# Side-chain changes in an antibody against an SCP domain

The target was an SCP domain-containing protein from Chitinophagaceae, possibly a single domain of the full protein. Its site combined helices bearing aromatic and charged side chains with neighbouring loops and a strand.

Target sequence: MVNDYRKTKKLAPLQNNAAIEYQARRHSMDMGTHRIPFGHQGLSFRIKYIQEKVPGATIVGENVAFGNLSAKAVVSGWIKSTEHRKNMEGNFKYTGIGVTRNMQNQLYFTQIFAR

Starting antibody Fv: VH: EVQLVESGGGLVQPGGSLRLSCAASGFTYDDDIDNWVRQAPGKGLEWVGEIRSFEKGATTHYAESVKGRFTISRDDSKNSLYLQMNSLKTEDTAVYYCARESYSKNSYNGNNENTYPWGQGTTVTVSS VL: DIVMTQTPLSLSVTPGQPASISCKSSQSLLVGNQYTFLNWVLQKPGQSPQRLIYEASKRDSGVPDRFSGSGSGTDFTLKISRVEAEDVGVYYCMQDSRYITFGQGTKLEIK

Computed backbone of the complex, before any changes:
Amino acid sequence: MVNDYRKTKKLAPLQNNAAIEYQARRHSMDMGTHRIPFGHQGLSFRIKYIQEKVPGATIVGENVAFGNLSAKAVVSGWIKSTEHRKNMEGNFKYTGIGVTRNMQNQLYFTQIFAR
Amino acid sequence: EVQLVESGGGLVQPGGSLRLSCAASGFTYDDDIDNWVRQAPGKGLEWVGEIRSFEKGATTHYAESVKGRFTISRDDSKNSLYLQMNSLKTEDTAVYYCARESYSKNSYNGNNENTYPWGQGTTVTVSS
Amino acid sequence: DIVMTQTPLSLSVTPGQPASISCKSSQSLLVGNQYTFLNWVLQKPGQSPQRLIYEASKRDSGVPDRFSGSGSGTDFTLKISRVEAEDVGVYYCMQDSRYITFGQGTKLEIK
Repeated sequence: MVNDYRKTKKLAPLQNNAAIEYQARRHSMDMGTHRIPFGHQGLSFRIKYIQEKVPGATIVGENVAFGNLSAKAVVSGWIKSTEHRKNMEGNFKYTGIGVTRNMQNQLYFTQIFAR
Repeated sequence: EVQLVESGGGLVQPGGSLRLSCAASGFTYDDDIDNWVRQAPGKGLEWVGEIRSFEKGATTHYAESVKGRFTISRDDSKNSLYLQMNSLKTEDTAVYYCARESYSKNSYNGNNENTYPWGQGTTVTVSS
Repeated sequence: DIVMTQTPLSLSVTPGQPASISCKSSQSLLVGNQYTFLNWVLQKPGQSPQRLIYEASKRDSGVPDRFSGSGSGTDFTLKISRVEAEDVGVYYCMQDSRYITFGQGTKLEIK
């Protein structure tokens, strides 16, 4: 998925991190239940949480998507978007993905990157 | 809306101790970041420290000038923030404010609000 | 620590005229190309501080639209399009990307 794309660009693969995964999953759930609108609201807290829980992490990026989409379709769409692609190609070490299906059968995706 | 009220300030001799309280009213989203900020007479704002109350516990960080002497804590049952100040120095004389970064949980109209209320301050004077 | 430098430190403005305050950080406040940790705080005479602007350019609730923030990375500006008597006080830029640091403050006076 993201690491397959990074390999095509000769970039180091990203390591999964549980704290980042937790934040990504929580954000997907919040968007899916409409507690938070689709987008990056609350990102300052997610950044601060990750900087606290991931040793040495200072830089954080976030990509979001929603719809009835496969993981491949989401990654493909992010690669075609300039702002999302910056995170996909970024100088990061860690990543985490959260996927939540809501009551309206919509999938919400959050992928967070950290260095 | 969250409102903050500081208390516990007063006059203390150098080397003494004092505990400040910050009472909060209202609820926010699951996490808060609380800060103590001080202002010496005629001077600007200076960060003292923070307590981050993330879901799995609280962590604290302090300005170098107070590290080892000041301790920040929370009592969630009383919705209160504390600053324990030990080994006080004359340069600790200031008005002390608490401030909370929070996001509103009330989503009746779908609004999320980033809010950053400040208390009214409590005065600490360290003098012999 | 991130050092915040404000200019000017004092500003005297005729009512109705614009005012501009500059803030420079010692390192970028933009994290992940997505969030800028720059805030503007006003302390009116005899009052506690209150945030005016967050995320470099977003006004807090109740802040008049004559206040605007701009800038990126390390260079930021607060503008007041038409200064009013109620705008007097000390303006601080504040970063919260790594703990908190404040600029020295800019005292705004009418005259």

All structures and outcomes here were predicted by a model, and none was measured. Numbering runs sequentially along each chain.

At the start, the heavy chain covered target Phe45 and Tyr49 and formed salt bridges with target Arg26, Lys48 and Glu52. The light chain lay against target Ser44 and Ile47 and reached the strand at Val60 and Glu62.

## Heavy-chain Glu101Met + light-chain Gln34Thr

With these changes, binding was predicted to suffer. Heavy-chain Glu101 had formed a salt bridge with target Lys48, while light-chain Gln34 had hydrogen-bonded to target His40 and the Glu62 backbone. The variant could not be placed reliably. Methionine lacks the charge and threonine the reach, so either could have been responsible.

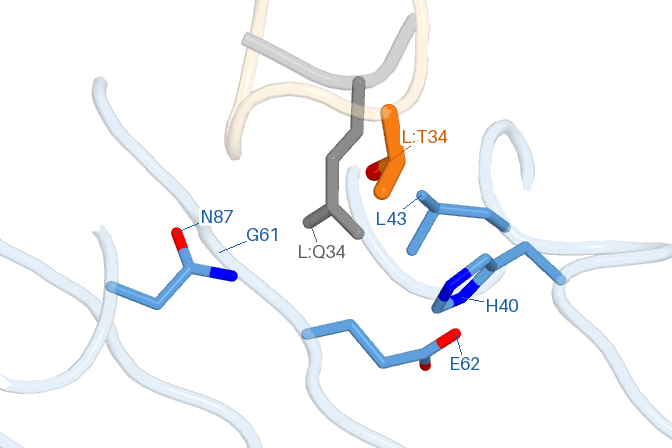
Light-chain Gln34Thr is shown near target His40 and Glu62, with the old side chain gray, the new one orange and target residues blue. Here and below, any dashes link polar atoms that lie close in one sampled model; only those that persist from model to model count as bonds in the text.

## Heavy-chain Glu101Leu + Asn112Met + light-chain Gly32Ser + Ser97Asp

Judged against the starting design, this set greatly diminished predicted binding. No dependable pose emerged. Leucine could not keep the salt bridge to target Lys48, and serine may have disturbed the backbone hydrogen bond from light-chain Gly32 to target Val60. The other two positions had only grazed the target.

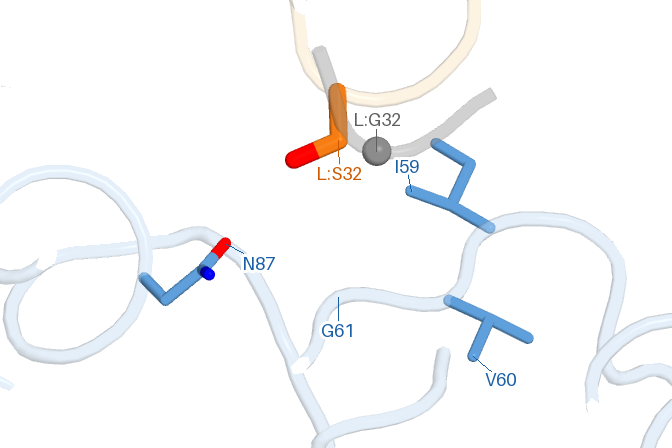
Light-chain Gly32Ser is overlaid on the earlier pose near target Ile59, Val60 and Gly61.

## Heavy-chain Arg52Trp

Predicted affinity went up, making this the best design so far. Arginine had formed a salt bridge with target Glu52 and a hydrogen bond to the Lys48 backbone. Tryptophan instead lay against target Lys48, Tyr49 and Glu52. Its broad ring plausibly repaid the lost polar bonds in this setting, although other contacts moved too, with heavy-chain Tyr29 reaching target Arg35.

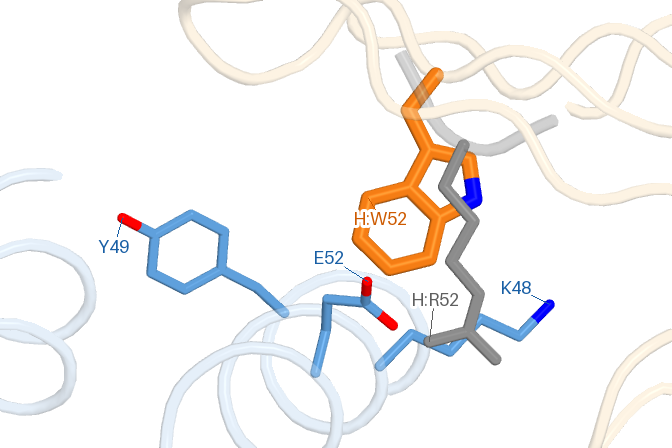
Heavy-chain Arg52Trp is shown with target Lys48, Tyr49 and Glu52.

## Heavy-chain Lys56Leu

Relative to the best design so far, the modelled interaction was neither clearly stronger nor weaker, and the change was not kept. Lysine had made no lasting contact, whereas leucine reached target Phe45. However, heavy-chain Phe54 lost its contacts with target Phe45 and Arg26, so gains and losses may have cancelled.

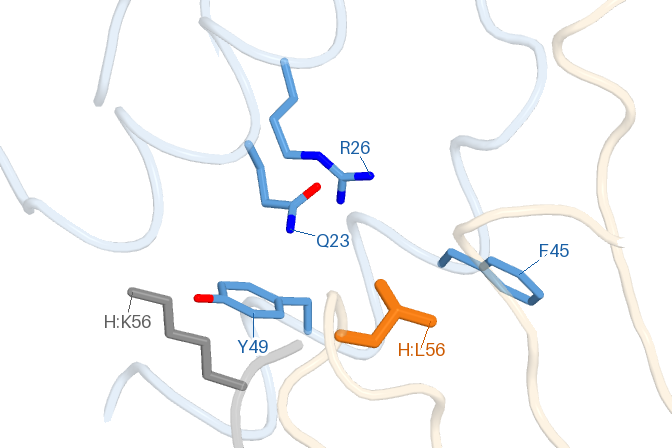
Heavy-chain Lys56Leu appears near target Phe45 and Tyr49, with the old binder overlaid on the new pose.

## Heavy-chain Asp31Glu + Phe54Arg + Glu113Asp + light-chain Ser97Asn

In this variant, predicted recognition of the target was poorer. Heavy-chain Arg54 lacked phenylalanine's packing against target Phe45 and Tyr49, and heavy-chain position 31 lost its salt bridge to target Arg26. These losses apparently outweighed the gains, which included a hydrogen bond from light-chain Asn97 to target Gln51.

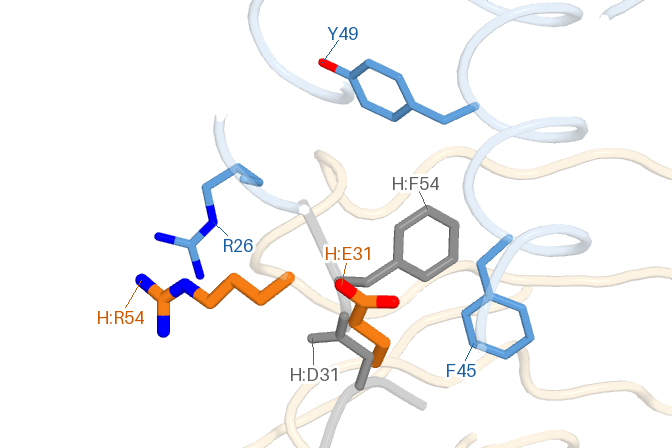
Heavy-chain Asp31Glu + Phe54Arg are shown with target Arg26, Phe45 and Tyr49.

## Heavy-chain Ile33Leu + light-chain Tyr35Lys + Phe37Met + Arg98Ala

The computed verdict on these changes was severe impairment. Light-chain Tyr35 and Phe37 had together covered target Leu43, Ser44, Ile47 and Lys48, and heavy-chain Ile33 had touched target Phe45 and Lys48. Removing both rings probably cost helix packing, but there was no trustworthy pose to confirm it.

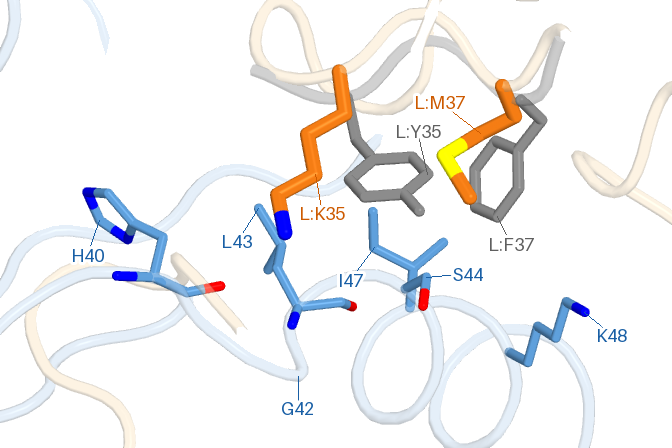
Light-chain Tyr35Lys + Phe37Met are overlaid on the earlier pose beside target Leu43, Ser44, Ile47 and Lys48.

## Heavy-chain Phe54Leu + Ser104Met + Asn106Val + light-chain Phe37Leu

Against the best design so far, this set sharply reduced predicted binding, and its placement was uncertain. Of the replaced residues, only the phenylalanines had made steady contact with the target. Leucine is also hydrophobic, so the result suggested that ring size or flatness mattered at one or both positions.

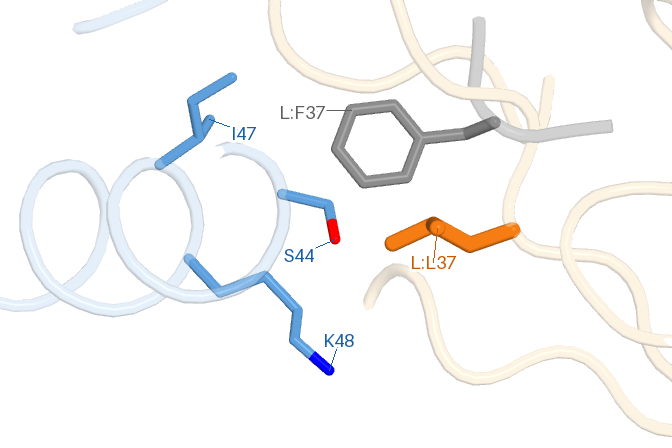
Light-chain Phe37Leu is shown with target Ser44, Ile47 and Lys48.

## Heavy-chain Glu55Asp + Glu101Tyr + Tyr108Pro + light-chain Gln34Ile

Predicted affinity fell steeply, and the antibody shifted on the target. Light-chain Ile34 touched target Leu43 but could not supply glutamine's hydrogen bond to the Glu62 backbone. Heavy-chain Asp55 gained a salt bridge to target Lys53, and heavy-chain Tyr101 a hydrogen bond to target Ser44, evidently without making up the loss. Proline may also have distorted its loop.

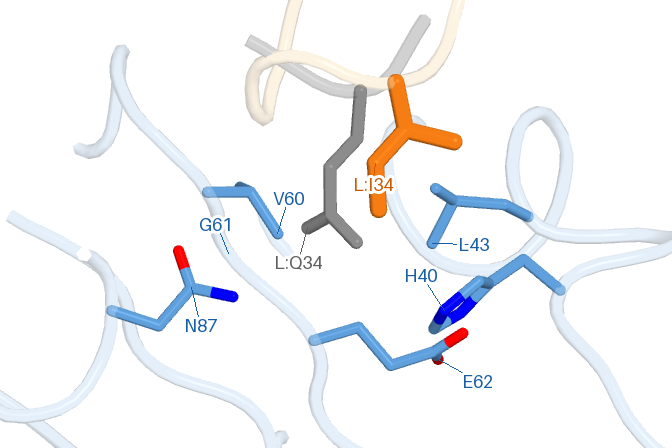
Light-chain Gln34Ile is shown near target Leu43, Gly61 and Glu62.

## Heavy-chain Trp52Arg + Tyr103Ile

This pair left the modelled interaction about as strong as before and was not carried forward. Arginine recovered the salt bridge to target Glu52. Isoleucine kept tyrosine's packing against target Gln41 and Phe45 but lost its hydrogen bond to Ser44. Since tryptophan alone had outperformed arginine, isoleucine may have offset the reversal.

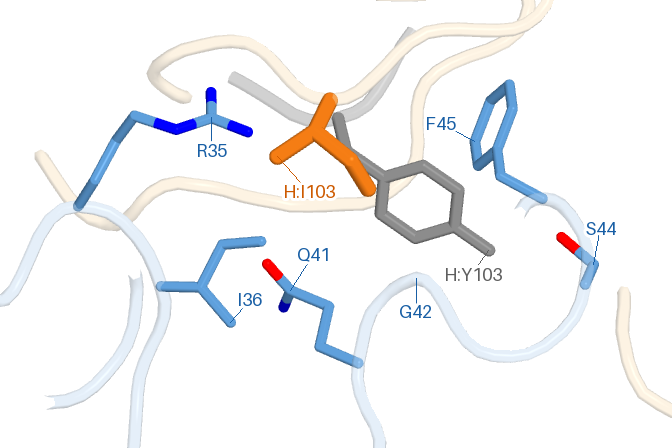
Heavy-chain Tyr103Ile is shown near target Gln41, Ser44 and Phe45.

## Heavy-chain Asp31Glu + light-chain Asp96Asn

Predicted recognition was intact but no better, so neither change was kept. Heavy-chain Glu31 preserved the salt bridge to target Arg26. Light-chain Asn96 preserved a hydrogen bond to target Lys48 through its backbone, which needs no side-chain charge.

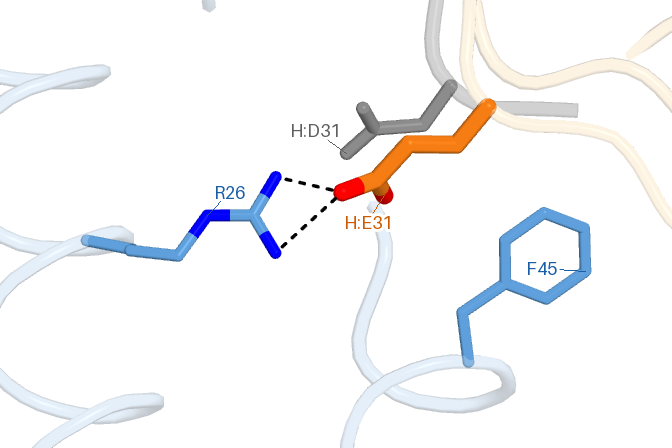
Heavy-chain Asp31Glu is shown with target Arg26 and Phe45.

## Heavy-chain Phe54Lys + Tyr108Lys + Asn114Thr + light-chain Gln34Gly

With this set introduced, binding was predicted to be far worse, and no reliable complex was obtained. Lysine put a charge where phenylalanine had met target Phe45 and Tyr49, while glycine removed the side chain that had bonded to the target Glu62 backbone. Either could have contributed, whereas the other two positions had lacked steady contacts.

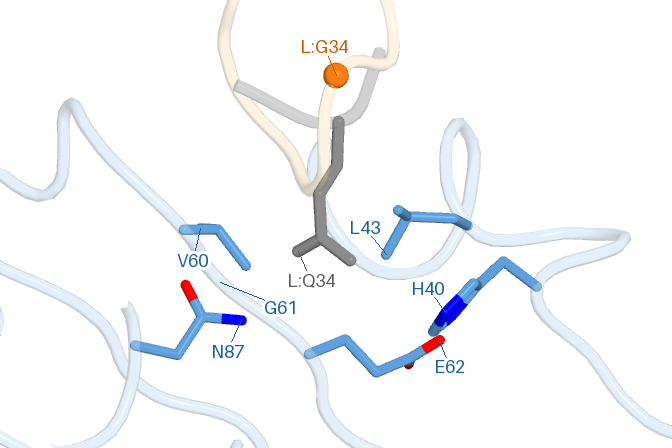
Light-chain Gln34Gly is shown near target Gly61, Glu62 and Asn87.

## Heavy-chain Tyr103Ile + light-chain Ser97Leu

This pair improved predicted binding and joined heavy-chain Trp52 in the best design so far. Isoleucine rested against target Gly42 and Phe45, giving up tyrosine's contacts with Gln41 and Ser44. Leucine, like serine before it, only brushed target Lys48 and Gln51. The contacts did not explain the gain, and neither change could take sole credit.

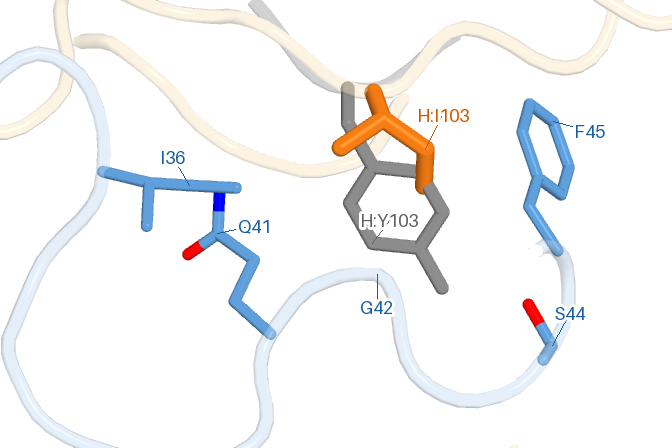
Heavy-chain Tyr103Ile is shown near target Gly42, Ser44 and Phe45.

## Heavy-chain Ile33Trp + Phe54Trp + Tyr108Thr + light-chain Tyr35Ser

Predicted affinity dropped a long way. The tryptophans may have crowded target Phe45, which both replaced residues had touched, while serine was probably too small to cover target Leu43, Ser44 and Ile47 as tyrosine had. The pose was too uncertain to test either explanation.

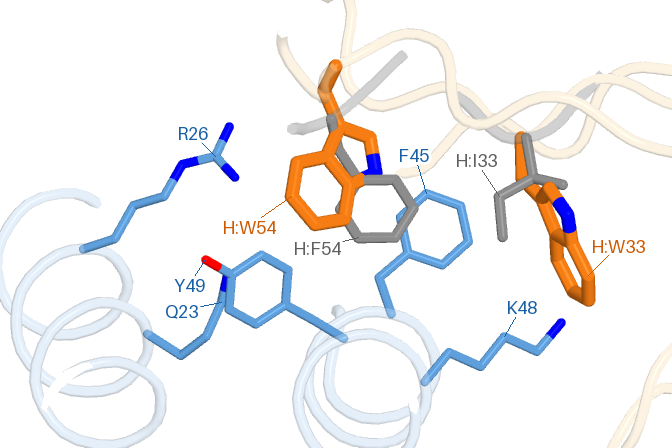
Heavy-chain Ile33Trp + Phe54Trp are overlaid on the earlier pose near target Phe45, Lys48 and Tyr49.

## Heavy-chain Trp52Arg + Lys56Leu + Asn112Ile + Asn114Asp

Relative to the best design so far, these changes strengthened the modelled interaction, and all were kept. Arginine regained its bonds to target Glu52 and the Lys48 backbone. Leucine covered target Phe45 and Tyr49 as heavy-chain Phe54 let go of them.

Both asparagines had only skimmed target Gln41. Now isoleucine lay against target Pro37 and bonded to Gln41 through its backbone, while aspartate also hydrogen-bonded to Gln41. Heavy-chain Glu101 gained bonds to target Ser44 and Lys48. The first two changes had brought no gain in earlier variants, which hinted that the loop contacts mattered, though no variant isolated them.

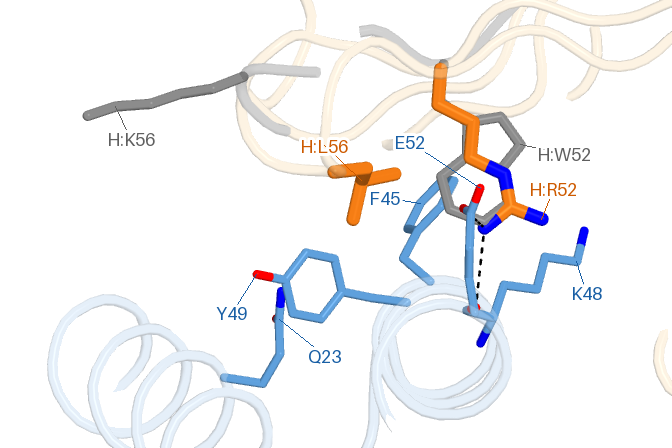
Heavy-chain Trp52Arg + Lys56Leu are shown with target Phe45, Lys48, Tyr49 and Glu52.

## The final design and what the target wants

That last variant was the best overall, with far better predicted binding than the start and an interface modelled with moderate confidence. It carried heavy-chain Lys56Leu + Tyr103Ile + Asn112Ile + Asn114Asp and light-chain Ser97Leu.

Final sequence: VH: EVQLVESGGGLVQPGGSLRLSCAASGFTYDDDIDNWVRQAPGKGLEWVGEIRSFELGATTHYAESVKGRFTISRDDSKNSLYLQMNSLKTEDTAVYYCARESISKNSYNGNIEDTYPWGQGTTVTVSS VL: DIVMTQTPLSLSVTPGQPASISCKSSQSLLVGNQYTFLNWVLQKPGQSPQRLIYEASKRDSGVPDRFSGSGSGTDFTLKISRVEAEDVGVYYCMQDLRYITFGQGTKLEIK

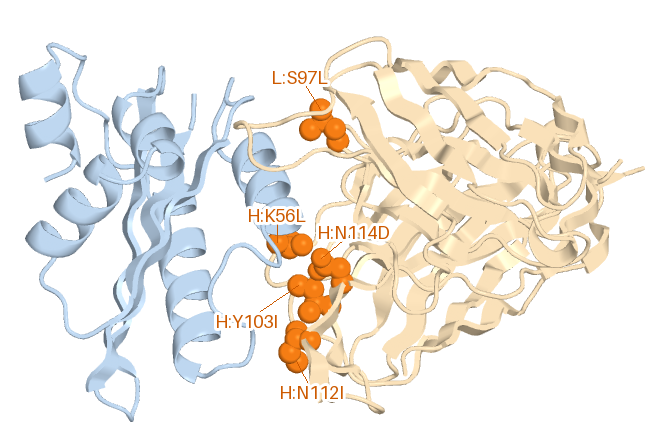
The whole final complex is shown with the target pale blue, the binder pale orange and side chains differing from the start as orange spheres.

The predictions favored hydrophobic cover for target Phe45, supplied by heavy-chain Ile33, Leu56 and Ile103, and aromatic rings at light-chain positions 35 and 37 over target Ser44 and Ile47. Around this core they favored complementary charges, with acids at heavy-chain positions 31 and 101 facing target Arg26 and Lys48. Near target Glu52, heavy-chain position 52 accepted arginine or tryptophan, depending on the accompanying changes. At the edges, the preferred design set light-chain Gln34 against the target strand, and heavy-chain Ile112 and Asp114 against the target loop bearing Pro37 and Gln41.

The predictions argued against losing the light-chain rings or Gln34, and against replacing heavy-chain Ile33, Phe54 or Glu101. Every variant that did so fared worse, but each carried several changes, so these warnings apply more firmly to the combinations than to any single position.